# Editing a nanobody against 8-oxo-dGTP diphosphatase

A phenylalanine on a helix, with arginines and a glutamate for neighbours, marks this site on 8-oxo-dGTP diphosphatase from Gammaproteobacteria. Nearby strands and loops complete the surface facing the binder, a 116-residue nanobody. Every structure here, and every verdict on whether an edit helps binding, is computed rather than measured.

Target sequence: MRIPVAVGVVFNEHGQVLVAKRLAHQHQGDCWEFPGGKIEPHENEGQALRRELFEEVGIVVTHHEAWMKVDHDYDDKSVCLIVHKITGFSGEPVGCEGQEVKWVLPSALLSLPFPMANHRIVNALQSSLTSD

Starting nanobody: EVQLVESGGGLVQAGGSLRLSCAASGSISSIRFRGWYRQAPGKQRVVVASIDVDDEPLYSNSVKGRFTISRDNAKNTVYLQMNSLKPEDTAVYYCWLILENGGFYWGQGTQVTVSS

Predicted starting complex, target first:
Amino acid sequence: MRIPVAVGVVFNEHGQVLVAKRLAHQHQGDCWEFPGGKIEPHENEGQALRRELFEEVGIVVTHHEAWMKVDHDYDDKSVCLIVHKITGFSGEPVGCEGQEVKWVLPSALLSLPFPMANHRIVNALQSSLTSD
Amino acid sequence: EVQLVESGGGLVQAGGSLRLSCAASGSISSIRFRGWYRQAPGKQRVVVASIDVDDEPLYSNSVKGRFTISRDNAKNTVYLQMNSLKPEDTAVYYCWLILENGGFYWGQGTQVTVSS
Repeated sequence: MRIPVAVGVVFNEHGQVLVAKRLAHQHQGDCWEFPGGKIEPHENEGQALRRELFEEVGIVVTHHEAWMKVDHDYDDKSVCLIVHKITGFSGEPVGCEGQEVKWVLPSALLSLPFPMANHRIVNALQSSLTSD
Repeated sequence: EVQLVESGGGLVQAGGSLRLSCAASGSISSIRFRGWYRQAPGKQRVVVASIDVDDEPLYSNSVKGRFTISRDNAKNTVYLQMNSLKPEDTAVYYCWLILENGGFYWGQGTQVTVSS
């Protein structure tokens, strides 16, 4: 069974997306990632997004839409990244656990190290730039 | 226009408790979320707690188990009960609210100082 993980791709008014740098001692530390986390048994996807983004980057999500799913197999577990575009939020993002956060144009994401599971999201964002 | 007024801040010794209140007034339509931020000296403003229309609270990890958010809809007031206070809880605490129409408002803040 795949573990459901909610992932938020947060857009600002300038078309940039929010990324957070994993802490050095974490699995795949010093890589960048999109904020998110495991969906708990009592939550739907929206509840998990609101909770994880509040806890990790300190924003209140007001608008989100389902976008894509990414299945990924680790050595000891399998996950399904349930990715939403977040186009409405309040507050200024900060790394609530001490992690670095920043706004990055989608084209600049290609220069950042991401875990393999996130590469599908990064690549999909490149296609949106050329197709839209 | 919505006005938010915080109260209940002050000086307290470590291990102590404070209860913050935030009264909202003015042209208040349906409230979607409300909560608290804090800003410590030299730090960025960070979330502390929020509560939605169904009274589902969220807490930052640094305050879980010590702080409790609650509300009184009849008074348009949100509370933050702060127990087991630590020096690192020293900050200006701001309440905020988000209306269903998207309006976002926050107050002037109340100082909380926790001495060791």

Residues are numbered sequentially along each chain, not by an antibody scheme. Edits are always to the binder, and each design is compared with the baseline, the best design so far.

1. Y59R replaces a CDR2 tyrosine that only grazes the target's Phe54 and Glu55. The prediction: a much worse binder. No reliable pose emerges, and such faint contacts hardly explain the loss. The tyrosine may instead support the binder's own structure. The starting design remains the baseline.

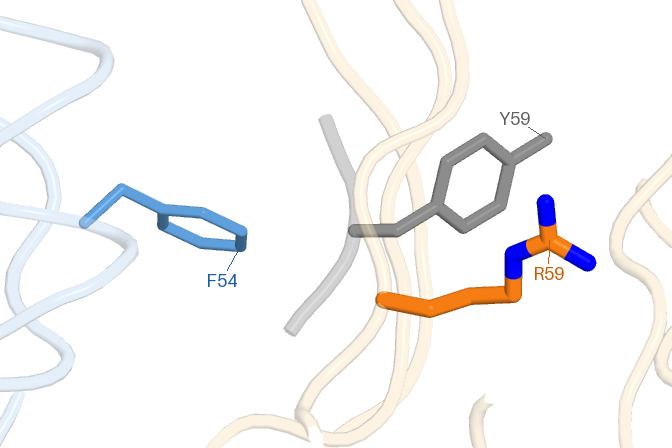
Y59R beside the target's Phe54, with the old side chain gray, the new one orange and target residues blue, as in all the close-ups. Throughout, dashed lines are the polar contacts of just the one model drawn; the text follows the consensus of the predictions, so the two can differ.

2. F33V, L58I and F104N come together. Phe33 in CDR1 rests on the target's Arg50 and Val60, Leu58 in CDR2 on its Arg51 and Phe54, and Phe104 in CDR3 on its Ser90. Upon these edits, the complex is predicted to form less readily. The pose becomes uncertain and no single edit can be blamed. All are dropped.

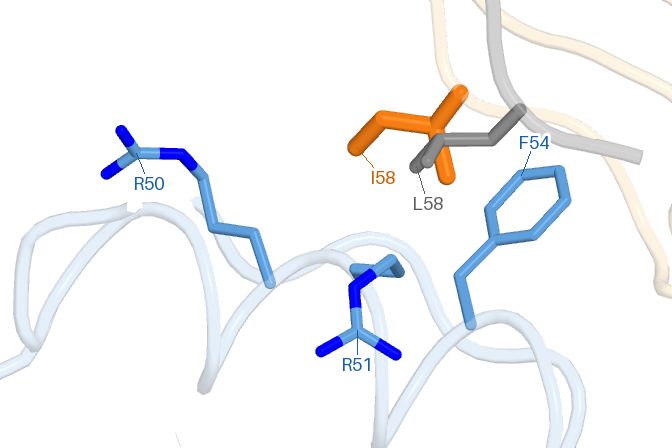
L58I with the target's Arg50, Arg51 and Phe54.

3. Y59I puts a branched hydrocarbon where the tyrosine brushes the target's Phe54 and Glu55. Bearing this substitution, the binder is expected to bind far less strongly. Again there is no dependable pose. Hydrophobicity alone apparently cannot stand in for the tyrosine, which stays.

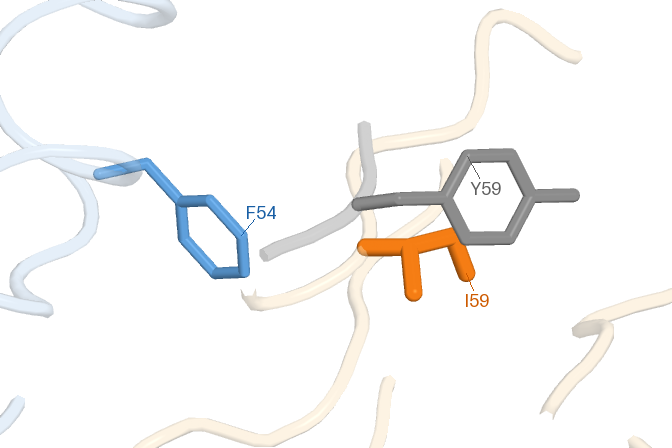
Y59I near the target's Phe54.

4. F33N and F104T swap aromatic rings for small polar groups, where Phe33 meets the target's Arg50 and Val60 and Phe104 meets its Ser90. Computationally, the pair is likely an improvement. Asn33 keeps only Val60, Thr104 scarcely reaches Ser90, and the binder's Gln44 leaves the target's Val94. Thinner contacts do not explain a gain, though one or both rings may have fitted awkwardly. The pair enters the baseline.

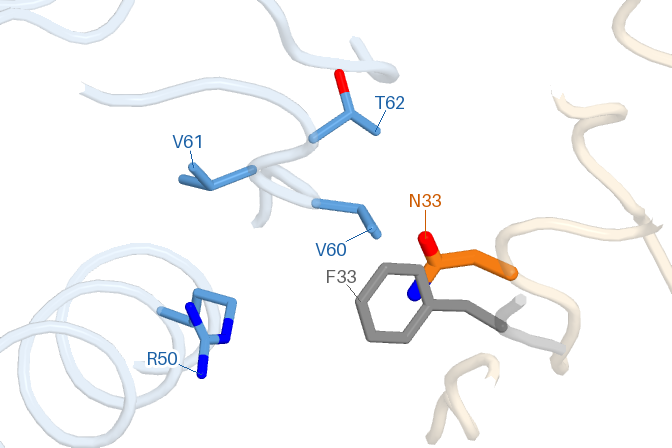
F33N with the target's Arg50, Val60, Val61 and Thr62.

5. T104E lengthens and charges the residue that just skims the target's Ser90. The prediction: a much better binder. Glu104 hydrogen-bonds to Ser90, and the binder's Trp96 now does too. Glutamate probably has the reach that threonine lacks, and its carboxylate is a good acceptor for a serine hydroxyl. The edit is carried forward.

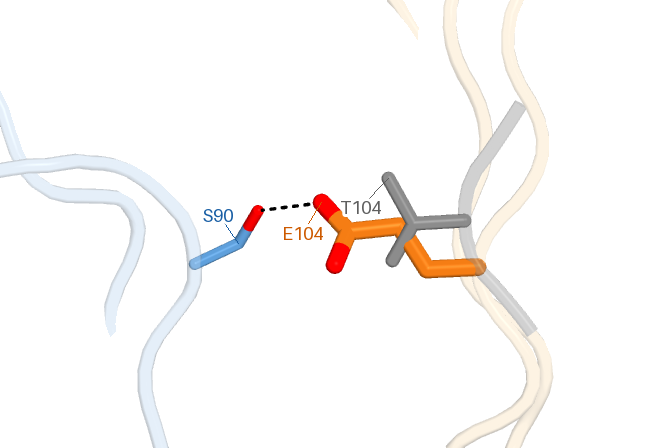
T104E and the target's Ser90.

6. S50F, L58F and Y59N remodel CDR2. The binder's Ser50 lies against the target's Phe54, Leu58 now spans Arg50, Arg51 and Phe54, and Tyr59 grazes Phe54 and Glu55. Upon these edits, the modelled complex forms far less readily. Phe50 adds the target's Val60, while Phe58 loses Arg50 and Asn59 only skims Phe54. Elsewhere the binder's Asp52 gains a salt bridge to Arg50 and its Tyr37 a hydrogen bond to the Gly91 backbone, but CDR1 loses packing on Thr62 and Val60. The new rings may crowd the interface, although losing Tyr59 could be enough. The baseline stands.

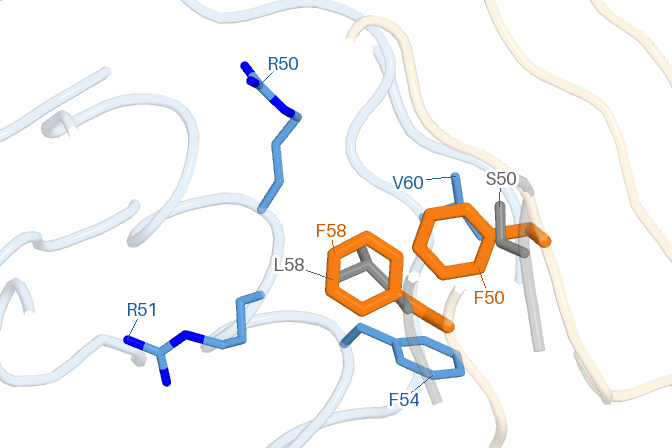
L58F and S50F with the target's Arg50, Arg51, Phe54 and Val60.

7. R32N and W96Q alter CDR1 and CDR3. Arg32 presses on the target's Thr62 and hydrogen-bonds to its backbone, while Trp96 covers Val60 and Ser90 and hydrogen-bonds to the latter. Bearing both substitutions, the binder is predicted to bind with about the same strength. Asn32 still touches Thr62 without the backbone bond, and Gln96 retains only the bond to Ser90. That polar link may matter more than the ring's bulk, or the edits may offset each other. Neither is kept.

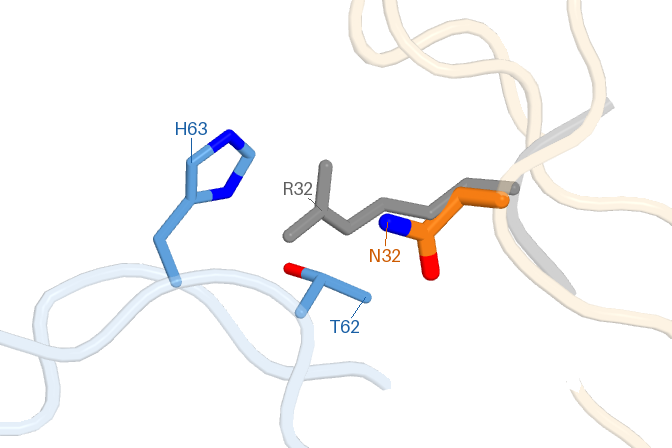
R32N beside the target's Thr62 and His63.

8. R32F places a ring where the arginine contacts the target's Thr62 and bonds to its backbone. By computation, it is likely a large setback. Phe32 touches Thr62 without the bond, while the binder's Ile98 loses Thr62 and its Lys64 stops packing against the target's Glu55. Asn32 lacked the bond too, so the likelier trouble is a rigid, nonpolar ring at a polar strand edge. Arg32 remains.

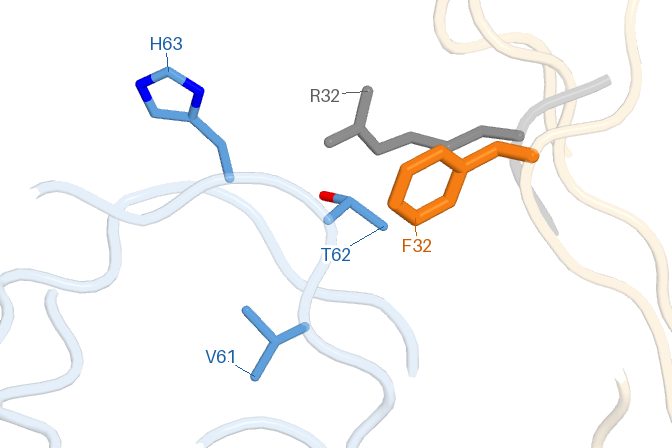
R32F with the target's Val61, Thr62 and His63.

9. S29F, R32Q and P57K are applied together. Ser29 in CDR1 and Pro57 in CDR2 have no lasting target contact, and Arg32 sits on the target's Thr62. The prediction: a better binder. Gln32 stays against Thr62 without the backbone bond, Phe29 and Lys57 make no steady contact, and the binder's Ser50 leaves Phe54. The contacts do not account for the gain. Arg32 began near the target's Arg50, so removing like charge may help, yet the design with Asn32 gained nothing. All three edits join the baseline and share the credit.

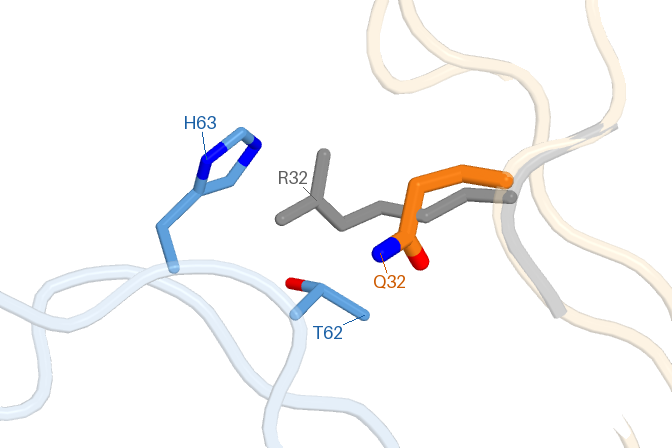
R32Q beside the target's Thr62 and His63.

10. L58E and Y59K introduce charges where Leu58 covers the target's Arg50, Arg51 and Phe54 and Tyr59 brushes Phe54 and Glu55. Upon these edits, the complex is expected to form far less readily. Glu58 loses Arg50 and makes no salt bridge despite the nearby arginines, and Lys59 remains marginal. A carboxylate may suit the face of Phe54 poorly, but the missing tyrosine is again a possible cause. Both edits are discarded.

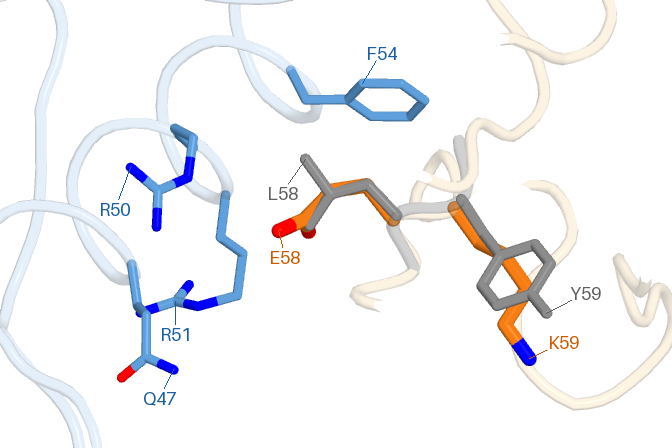
L58E and Y59K with the target's Gln47, Arg50, Arg51 and Phe54.

11. S30G removes a CDR1 side chain that has no steady hold on the target. Bearing this substitution, the binder binds with essentially unchanged predicted strength. Gly30 makes no contact either, which probably explains the indifference, although the binder's Gln32 gains a hydrogen bond to the target's Thr62 backbone. The baseline keeps Ser30.

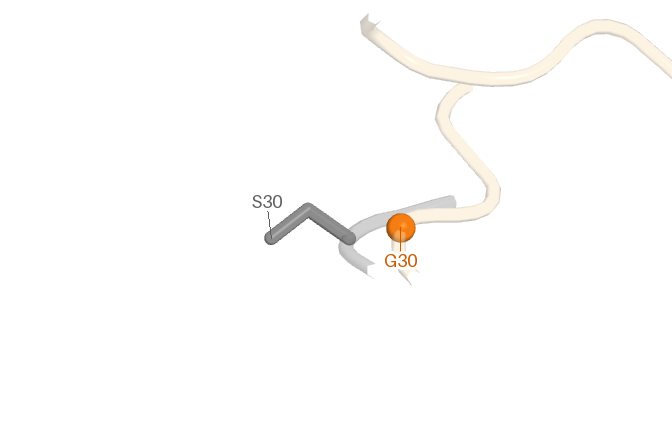
S30G, with no target residue close enough to be drawn.

12. E100F exchanges a CDR3 glutamate, also without lasting target contact, for an aromatic residue. In the model it is likely a wash. Phe100 finds no partner, so its ring presumably adds little. The Gln32 backbone bond appears again, and the binder's Asn61 touches the target's Glu55, to no evident benefit. The edit is left out.

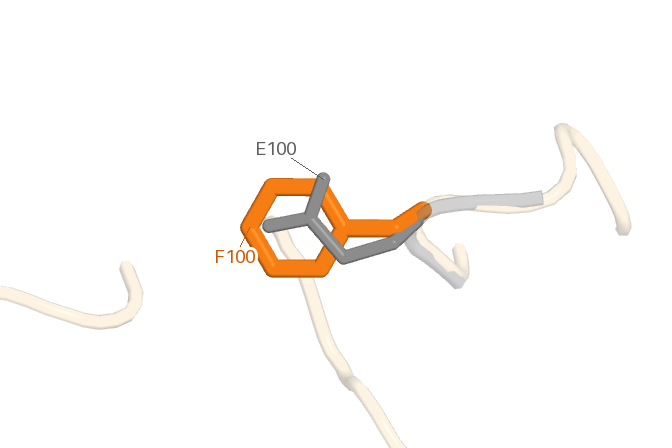
E100F, with no target residue near enough to show.

13. L58V shortens the leucine lying across the target's Arg50, Arg51 and Phe54, and E104R reverses the charge of the residue bonded to its Ser90. The prediction: a much worse binder. No trustworthy pose remains. Valine has less reach than leucine, and arginine cannot accept a hydrogen bond as glutamate does, so either edit could be responsible. The baseline holds.

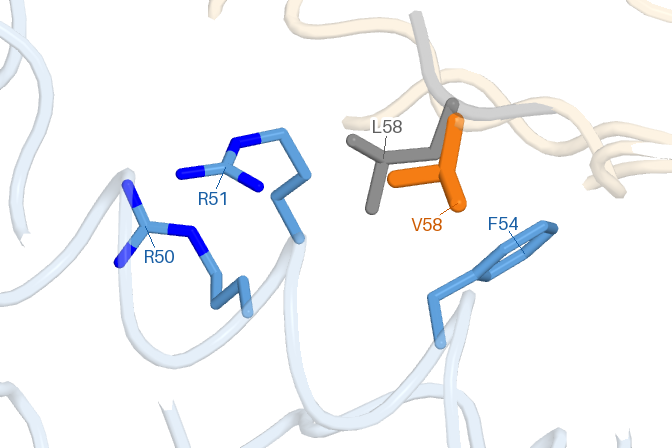
L58V, laid onto the earlier design's pose, with the target's Arg50, Arg51 and Phe54.

14. N33V and L99F change Asn33, which leans on the target's Val60, and Leu99 in CDR3, which has no steady contact. Upon these edits, the modelled complex forms about as readily. Val33 keeps Val60, Phe99 stays unengaged, and Gln32 again bonds to the target's Thr62 backbone. Position 33 seems to accept a compact side chain of either polarity, suggesting that valine there was not the main problem in design 2. Neither edit is adopted.

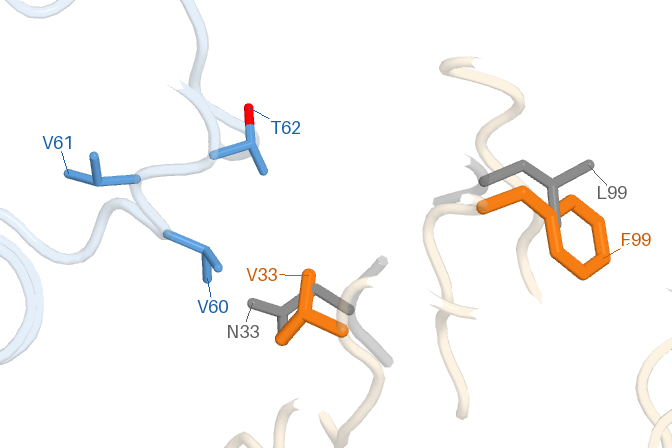
N33V and L99F with the target's Val60, Val61 and Thr62.

15. N101S trims a CDR3 asparagine that does not steadily touch the target. Bearing this substitution, the binder is expected to bind with much the same strength. Ser101 is equally detached, so the swap probably goes unfelt at the interface. Asn101 stays.

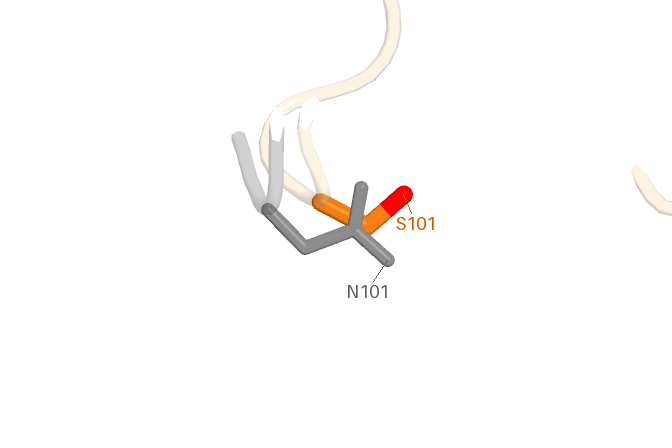
N101S, with no target residue within drawing range.

The best design overall is design 9, which carries S29F, R32Q, F33N, P57K and F104E relative to the start. It is predicted to bind far better than the starting nanobody, with a confidently modelled interface.

Final nanobody: EVQLVESGGGLVQAGGSLRLSCAASGSIFSIQNRGWYRQAPGKQRVVVASIDVDDEKLYSNSVKGRFTISRDNAKNTVYLQMNSLKPEDTAVYYCWLILENGGEYWGQGTQVTVSS

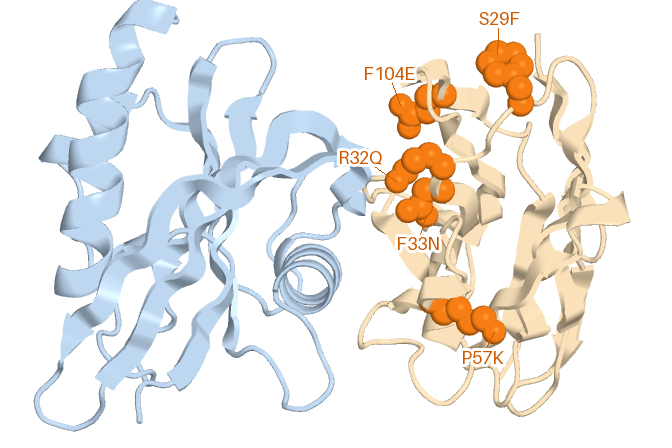
The whole final complex, with the target pale blue, the binder pale orange and the side chains that differ from the start as orange spheres.

## What this target wants from a binder

Around the target's Phe54, the predictions favor nonpolar cover from the binder's Val47 and Leu58, flanked by salt bridges from its Glu56 to Arg50 and its Lys64 to Glu55. The framework's Tyr37 and Gln44 add contacts with the target's Gly91 and Val94. Tyr59 is worth keeping despite its light touch. Every design that replaces Leu58 also fares worse, though that change is never tested alone.

Along the target's strands, the clearest predicted gain comes from a long hydrogen-bond acceptor, the binder's Glu104, reaching Ser90 alongside Trp96. A compact residue at binder position 33 suits the target's Val60, and a polar one at position 32, such as glutamine, suits Thr62, which the binder's Ile98 also touches.

The predictions argue against replacing Tyr59 or putting phenylalanine at position 32 and, less certainly, against extra rings at positions 50 and 58 or arginine at 104. The edits tried at the non-contacting positions 30 and 99 to 101 offer little either way.